Designing a minibinder against Archangium LolA

A phenylalanine sits among the aliphatic side chains of a broad hydrophobic site on the target, the outer membrane lipoprotein carrier protein LolA from Archangium. The starting design, a two-helix minibinder of 82 residues, laid its first helix across it.

Target sequence: MGDTMRWMYWLPGAILFTAPLALAQTPEAANMRSFTATLVNIAQGGKDMPSKQRLTVRGDMMNFRSGDELGGILLDFTQGKTWILIPPEKVAIESSFTRSLEFPLSLILTDASGNPCGKEPTLKCTREGEETAVGRPTVKWRLVQTNRDQTTYTAMLWVDPKLGALVRLTLEKGEGIELRDLREGPVEDAFVQFPAGFTKVDEKNLRHEDEPAPTPKPKKKGTPPPKKP

Starting binder sequence: MSDEEPSRDYLERLIEFFQILGQIAQRNETLQKQLEEAEEEIEESEDEEERERLKRRIERAFRRFMRKILREFREIMDRFER

This is the structural model for those sequences.
Amino acid sequence: MGDTMRWMYWLPGAILFTAPLALAQTPEAANMRSFTATLVNIAQGGKDMPSKQRLTVRGDMMNFRSGDELGGILLDFTQGKTWILIPPEKVAIESSFTRSLEFPLSLILTDASGNPCGKEPTLKCTREGEETAVGRPTVKWRLVQTNRDQTTYTAMLWVDPKLGALVRLTLEKGEGIELRDLREGPVEDAFVQFPAGFTKVDEKNLRHEDEPAPTPKPKKKGTPPPKKP
Amino acid sequence: MSDEEPSRDYLERLIEFFQILGQIAQRNETLQKQLEEAEEEIEESEDEEERERLKRRIERAFRRFMRKILREFREIMDRFER
């Protein structure tokens, strides 16, 4: 009598716990990144460099370009691929990379922990607090790198945990990068998908074509036609 | 590489990487505009043989230019693998 009642009492509880967990997650909660920004390089002393780039990010897809039209460099951090896009020729020059902080664009896309050092064993980031940076709530991190001579070199990094992105990085002499004009929300598919109709060209095939070409200017018109006998 | 310890160079190379990457993106945009201008010149040519020669010349110049950009990109990637 007791054993049978205990068995039946135990089963309903297990079923109830599984149902709430299935409803707690949505695809939107798993897709943290969707935004555009202007990436500004900053010189020593803190002055903006004139080169400004447009950044478009969705999930693990990133486009990095100079103008407003399709082009620039497309990156897929899931596949570890980069593509230099040439739309007038419908060509994408493909390279591979390993996703790690040895590929520096990986630093922009933070993981769910919000720690910009991620799981890299050679880097140490210490959380220093919260502040507003570039109009966004951020967590400020201190990265300290120890050199062979036991001196240190320090960077300050500002991560927006809602975006899952690094929005400012500053080195000791004031140089760095900053994301400006940041707009969170849906982005155009064209910038974050491999473009339709493009031909992939392996970058290795271009290395062996470094031979001088004939001059780009047309020569004078050819020799006069031979006289007919 | 025989060195197991991180060097001061990583953070400084990081900033250089973003600067060079920006230059690559700017050169890519310049190339796009040059290709668009070249296509207009080809369409204005009345001679089909001249048009084909211009296309082949532009394609060779384009490949040479892209190899230069790829060499620069590869060079900075190699610095981060040391």
């Amino acid at each position: 009598m007791g054993d049978t009642m205990r068995w039946m009492y135990w089963l309903p509880g297990a079923i109830l716990f599984t149902a709430p967990l299935a409803l707690a997650q949505t695809p939107e909660a798993a897709n943290m990144r969707s935004f555009t920004a202007t990436l500004v390089n900053i010189a020593q002393g803190g002055k903006d460099m004139p080169s400004k780039q447009r950044l478009t990010v969705r999930g693990d897809m990133m486009n990095f370009r100079s103008g407003d039209e399709l082009g620039g460099i497309l990156l897929d951090f899931t596949q570890g691929k980069t593509w230099i896009l040439i739309p007038p020729e419908k060509v994408a020059i493909e390279s591979s990379f390993t996703r790690s902080l040895e590929f520096p664009l990986s630093l922009i896309l933070t993981d769910a922990s919000g720690n910009p050092c991620g799981k890299e064993p050679t880097l140490k980031c210490t959380r220093e607090g919260e502040e507003t940076a570039v109009g966004r709530p951020t967590v400020k991190w201190r990265l300290v790198q120890t050199n062979r001579d036991q001196t240190t070199y320090t960077a300050m990094l500002w991560v927006d945990p809602k975006l899952g992105a690094l929005v400012r990085l500053t080195l000791e002499k004031g140089e760095g990068i900053e994301l400006r004009d940041l707009r969170e929300g849906p982005v155009e598919d064209a910038f974050v998908q491999f473009p339709a109709g493009f031909t992939k060209v392996d970058e290795k095939n271009l290395r062996h074509e470094d031979e001088p070409a004939p001059t780009p200017k047309p020569k004078k018109k050819g020799t006069p036609p031979p006289k007919k006998p | 590489m025989s060195d197991e310890e991180p060097s001061r160079d990583y953070l400084e190379r990081l900033i250089e990487f973003f600067q060079i990457l920006g230059q690559i993106a700017q050169r890519n945009e310049t190339l796009q505009k040059q290709l668009e201008e070249a296509e207009e010149e080809i369409e204005e040519s009345e001679d089909e043989e001249e048009r084909e020669r211009l296309k082949r010349r532009i394609e060779r110049a384009f490949r040479r230019f892209m190899r230069k950009i790829l060499r620069e990109f590869r060079e900075i990637m190699d610095r981060f693998e040391r």

That phenylalanine, target F64, met binder L21 and A25. All structures and binding effects here, however plausible, were computed and never measured. Each candidate was made from the working design, the best so far, and compared with it.

The first candidate was Q32I/F80M. Binder Q32, in helix 1, lay against target P87 and P88, and F80, in helix 2, against target P104. The pair was predicted to strengthen binding and was kept. In a shifted pose, I32 met the same prolines, while M80 only grazed target S100 to E102. Isoleucine may suit the nonpolar proline rings better than glutamine, though neither substitution was tried alone.

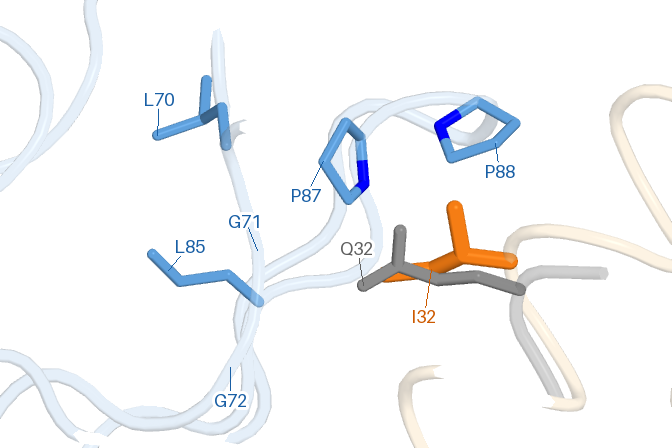
Q32I near target P87 and P88, with the old side chain gray, the new one orange and target residues blue. Dashes in these pictures mark polar contacts in a single prediction; the text counts only contacts that most of the models share.

R13K/F18V/E39I altered helix 1, where R13 brushed target E102 and F103, F18 nestled among target L39, F64, I108 and I177, and E39 faced the like charge of target E89. By the model, this candidate was far less likely to bind, and it was dropped. It could not be placed reliably. Valine may be too short for that hydrophobic patch, and both it and isoleucine are beta-branched, which can be awkward in a helix.

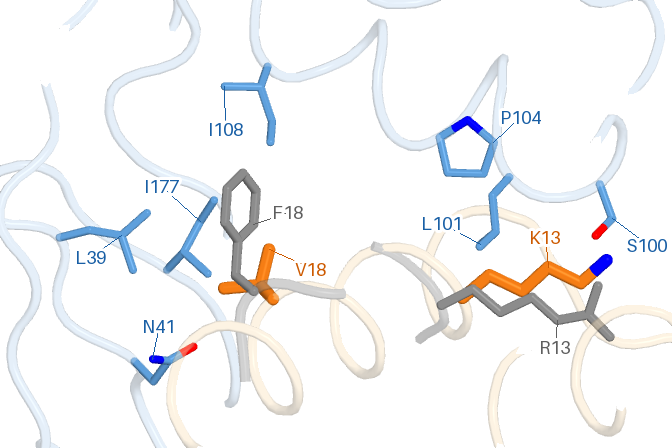
F18V and R13K with target L39, P104, I108 and I177.

L14W/E39M replaced the same glutamate and a helix 1 leucine touching target F103, L107 and I108. Predicted binding weakened greatly, so neither was kept. W14 reached target P104, L107, L123 and L143 and hydrogen-bonded to the L101 backbone, while M39 skimmed target E89. The pose shifted and binder L35 left target P88, suggesting that the bulky indole displaced the helix.

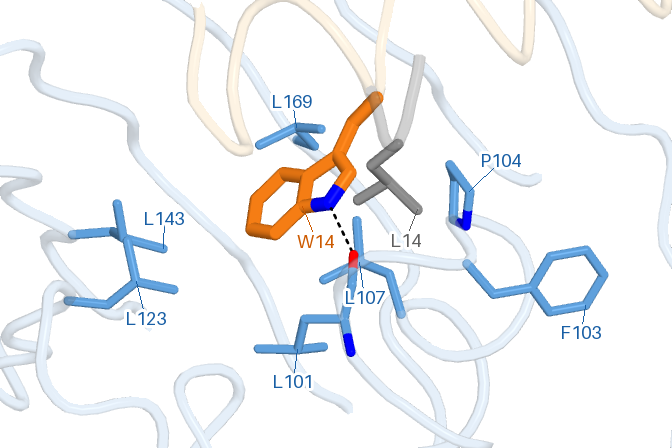
L14W among target L101, P104, L107, L123 and L143.

Next came R8E/L11K/I15T. Binder R8, in the opening loop, lightly touched target N147. In helix 1, L11 rested on target L143, A155 and L171, and I15 on target L169, L171, E175 and G176. The model judged binding much less likely, and the candidate was discarded. No dependable pose emerged, plausibly because burying a charge and a hydroxyl against these largely nonpolar strands is costly.

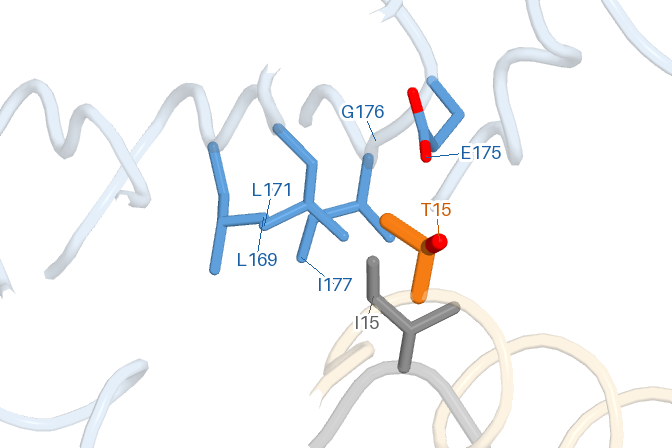
I15T beside target L169, L171, E175 and G176.

E29L/E39R/I42L changed the later part of helix 1. E29 touched target S66, E39 still faced target E89, and I42 had no lasting contact. This set was predicted to strengthen binding and became the working design. The pose shifted, L29 met target S66 and G67, and L42 stayed clear. R39 formed a salt bridge with target E89 and a hydrogen bond to the P88 backbone. Turning repulsion into attraction probably helped, though its share was not isolated.

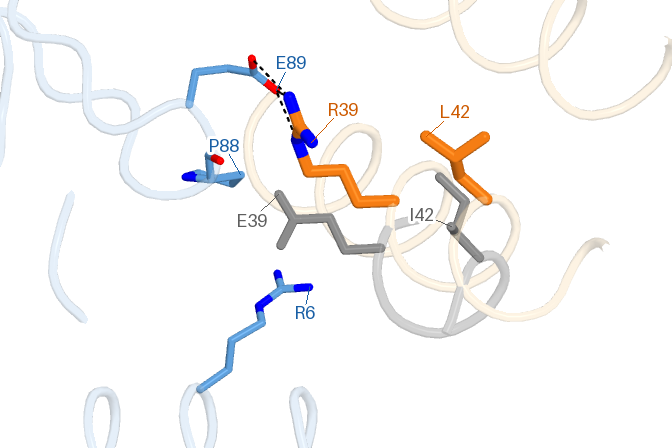
E39R and I42L with target P88 and E89.

In S2T/L14A/F62Y, the old S2 was free of the target, L14 touched target P104 and L107, and F62, in helix 2, touched target I86. Predicted binding was about the same, and the working design stood. A14 retained only target P104, while Y62 added target E89 to I86. Either each change was tolerated or their effects offset one another.

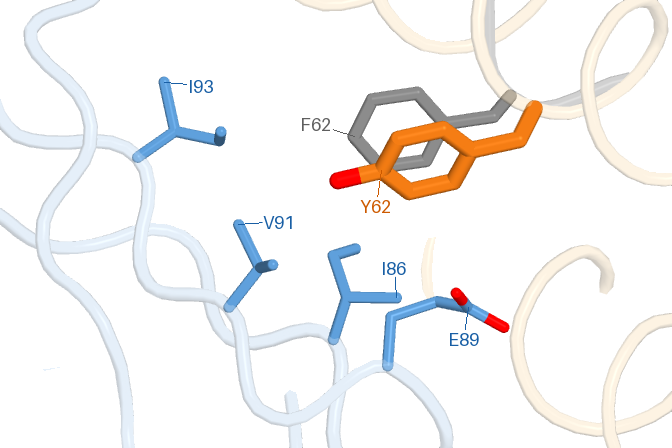
F62Y near target I86 and E89.

S7H/F18L replaced a loop serine that brushed target Q145 and N147, and the ring now lying against target L39, P104, L105 and I177. By the model, binding was about as likely as before, and the pair was not adopted. H7 hydrogen-bonded to target D149, and L18 held target L105 and I177. Leucine may have filled enough of the patch, or the new bond may have compensated.

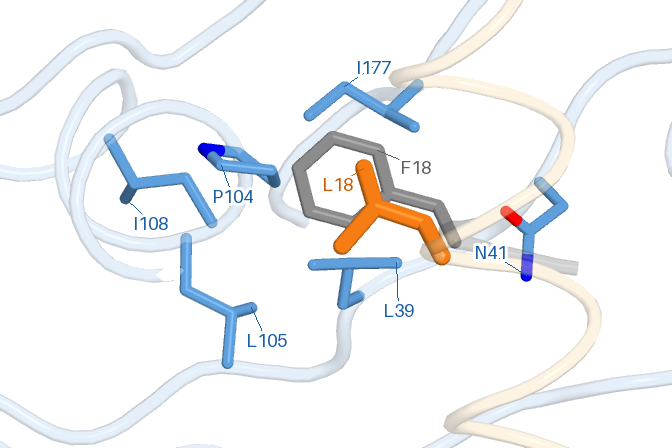
F18L with target L39, P104, L105 and I177.

F17L/Q26L/L35M lay along helix 1. F17 touched target F103 and P104, the Q26 backbone hydrogen-bonded to target S66, and L35 touched target P88. The set was predicted to weaken binding sharply and was rejected. L17 moved to target L101 and L105, L26 kept the backbone bond, and M35 spread over target I86, P88 and E89. Binder L21 lost target L105, so removing the nearby ring may have disturbed the local fit.

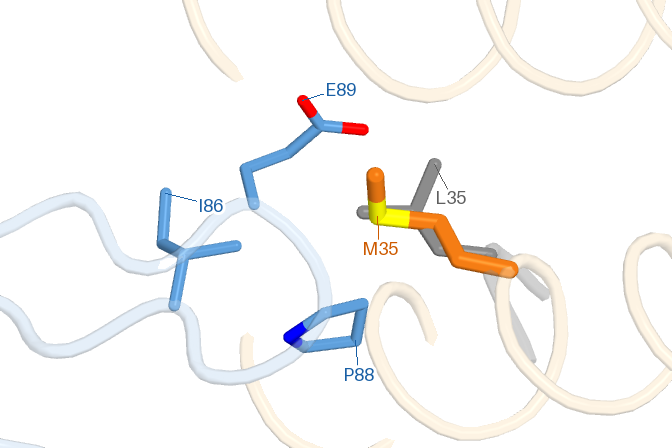
L35M beside target I86, P88 and E89.

Before A25G/L31K/R67N, binder A25 sat against target F64 and R65, L31 against target I86, and R67, in helix 2, just reached target D210. Binding became far less likely in the model, and these were left behind. In a shifted pose, G25 only grazed target S66, K31 had no stable partner, and N67 brushed target E209. Glycine may have loosened helix 1, and the lost nonpolar contacts probably added to the cost.

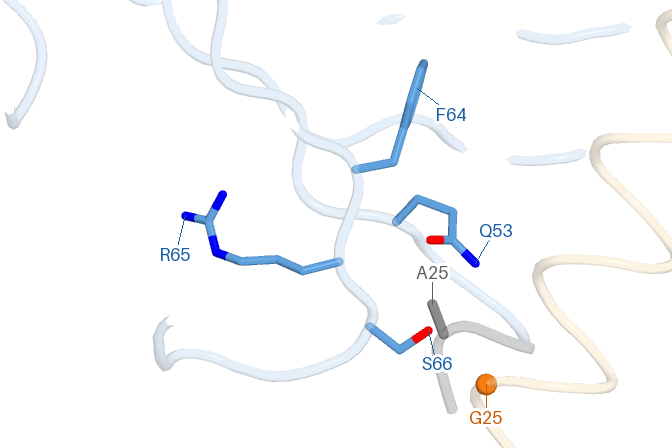
A25G near target F64, R65 and S66.

L21Q/L31I exchanged two helix 1 leucines, the first against target F64 and L105 and the second against target I86. A large predicted loss of binding ruled it out. The model found no trustworthy placement. A polar amide in the hydrophobic centre of the site is the likelier cause, although branching at binder position 31 may also have mattered.

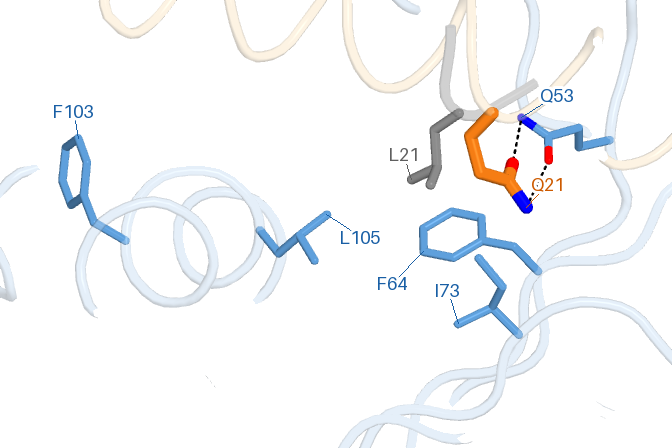
L21Q among target F64, I73 and L105.

N28H/L31Y/R63I followed. Binder N28, in helix 1, hydrogen-bonded to the backbones of target G72 and L85, L31 touched target I86, and R63, in helix 2, had no regular partner. The candidate was less likely to bind, by the model, and was set aside. None of the new side chains held a steady contact. Histidine probably could not reproduce the bonding geometry of the small amide, and tyrosine may have fitted poorly.

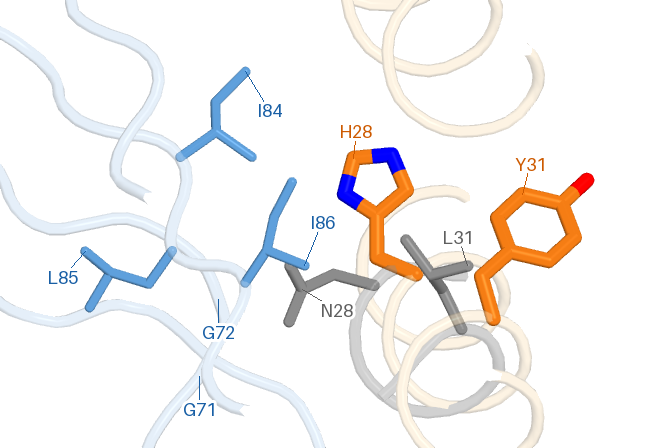
N28H and L31Y with target G72, L85 and I86.

E5Q/R8T changed the opening loop, where E5 formed a salt bridge with target R148 and R8 lay against target N147, bonding to it through the backbone. Predicted binding hardly moved, and neither was retained. Q5 lost the bridge, and T8 made a backbone hydrogen bond with target Q145. The bridge may have been worth little on a flexible loop.

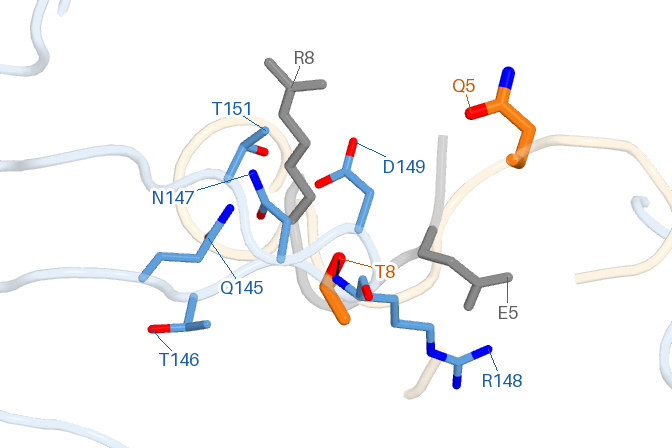
R8T and E5Q near target Q145, N147 and R148.

For E12K/F18L/F62W, the old partners were target Y153 for E12, target L39, P104, L105 and I177 for F18, and target I86 for F62. The combination was predicted to weaken binding and was dropped. K12 merely skimmed target L171, L18 met target I108 and I177, and W62 covered target I86, E89 and V91. The pose shifted, parting binder F17 from target P104 and binder L21 from target L105. Since F18L was tolerated earlier, its companions or the combination seem more likely responsible.

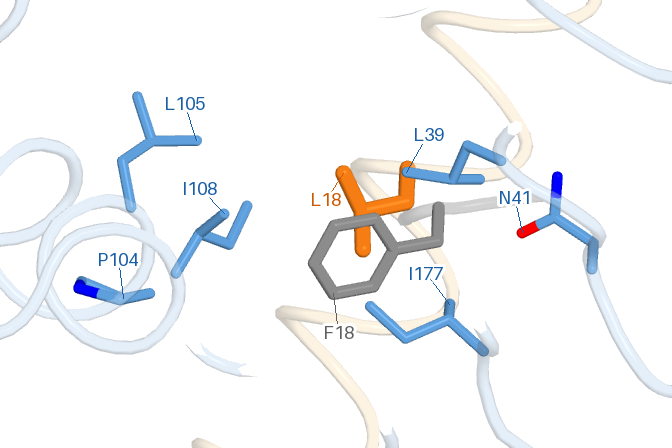
F18L with target L39, P104, I108 and I177.

R8N/R74A removed the loop arginine beside target N147 and a helix 2 arginine with no lasting contact. The model saw little difference in binding, so the working design stayed. N8 lightly touched target Q145, N147 and R148, and A74 remained unengaged. Neither arginine appeared essential in this pose.

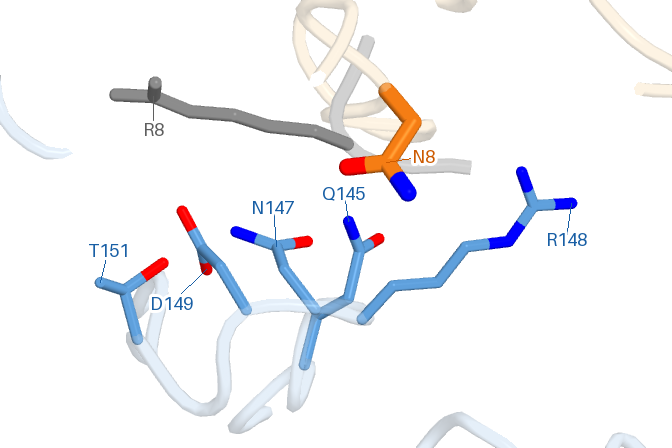
R8N beside target Q145, N147 and R148.

L11M/I32Y/M80H involved both helices. L11 lay on target L143, Y153 and L171, I32 lay on target P87 and P88, and M80 grazed target L101 and E102. Modelled binding was much weaker, and the candidate went no further. Without a reliable pose, contacts could not explain the loss, though reshaping two fitted aliphatic side chains is a possible cause.

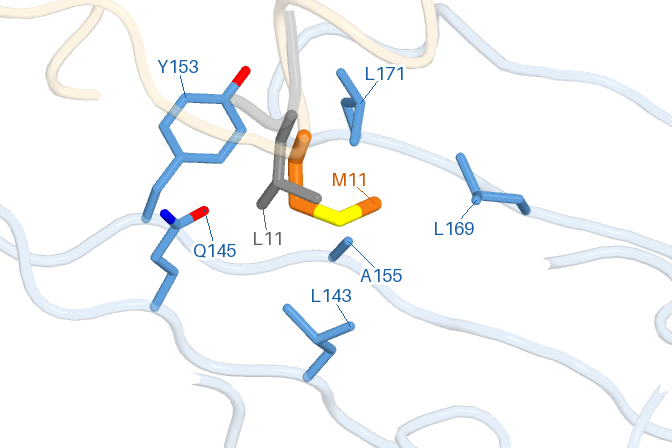
L11M among target L143, Y153 and L171.

L29K/M66I replaced a leucine against target S66 and G67 and a helix 2 methionine against target I93. The predicted chance of binding was essentially unchanged, and the pair was not carried forward. As the pose shifted, K29 hydrogen-bonded to the target S66 backbone, and I66 moved to target L206 and D210. New contacts seem to have roughly replaced old ones.

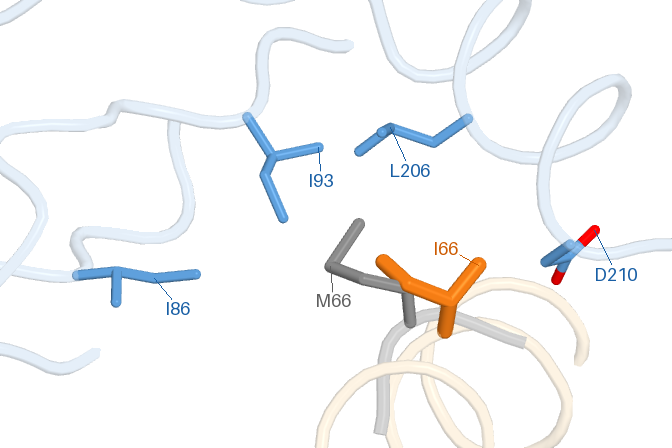
M66I with target I93, L206 and D210.

In D9N/K33R/M77Q, neither D9, in the opening loop, nor K33, in helix 1, had a stable partner, and M77, in helix 2, only brushed target E102 and F103. This candidate was more likely to bind, by the model, and was kept. In a shifted pose, N9 touched target Y153, R33 formed a salt bridge with target E69, and Q77 met target F97. Binder E36 also no longer sat near target E69. Better charge pairing may have helped, but no substitution can be credited alone.

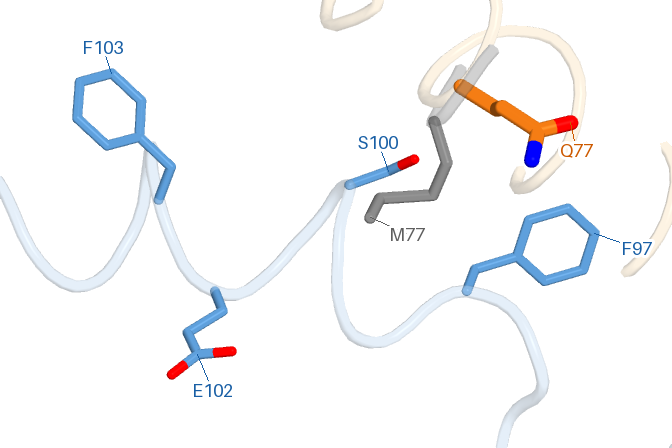
M77Q near target F97, E102 and F103.

That candidate was the best overall. It carried D9N/E29L/Q32I/K33R/E39R/I42L/M77Q/F80M, had a confidently modelled interface, and was predicted to be far more likely to bind than the start.

Final binder sequence: MSDEEPSRNYLERLIEFFQILGQIAQRNLTLIRQLEEAREELEESEDEEERERLKRRIERAFRRFMRKILREFREIQDRMER

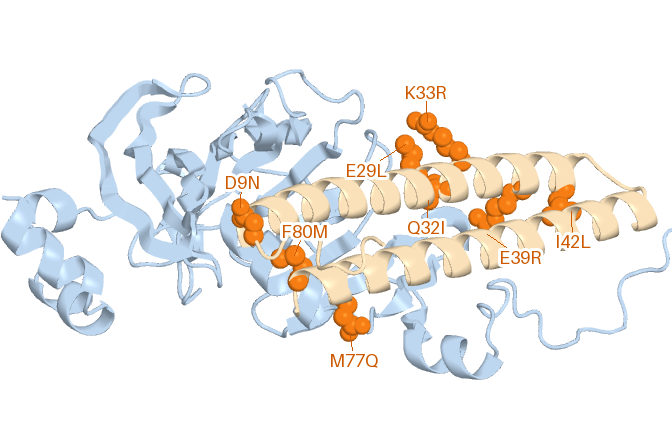
The whole final complex, with the target pale blue, the binder pale orange and side chains that differ from the start as orange spheres.

For this target, the predictions favored a hydrophobic face on binder helix 1. L11 and I15 supplied aliphatic side chains for the strands around target L143 and L171, and F17 a ring for target L101, P104 and L105. Position 18 suited a large nonpolar residue against target I177, while L21 and the small A25 covered target F64. Farther along, the N28 amide bonded to the backbones of target G72 and L85, and L31, I32 and L35 lined target I86 to P88. Helix 2 added nonpolar support through F62, M66 and F73.

At the edge, the favored designs placed arginines near the target's acidic residues, R33 by target E69 and R39 by target E89, although R39 finally held only target P88. The opening loop tolerated several changes. Because substitutions always came in groups, the cautions are inferences: the predictions argued against polar residues at binder positions 11, 15 and 21, tryptophan at 14, valine at 18, glycine at 25, and replacing F17, N28 or L31.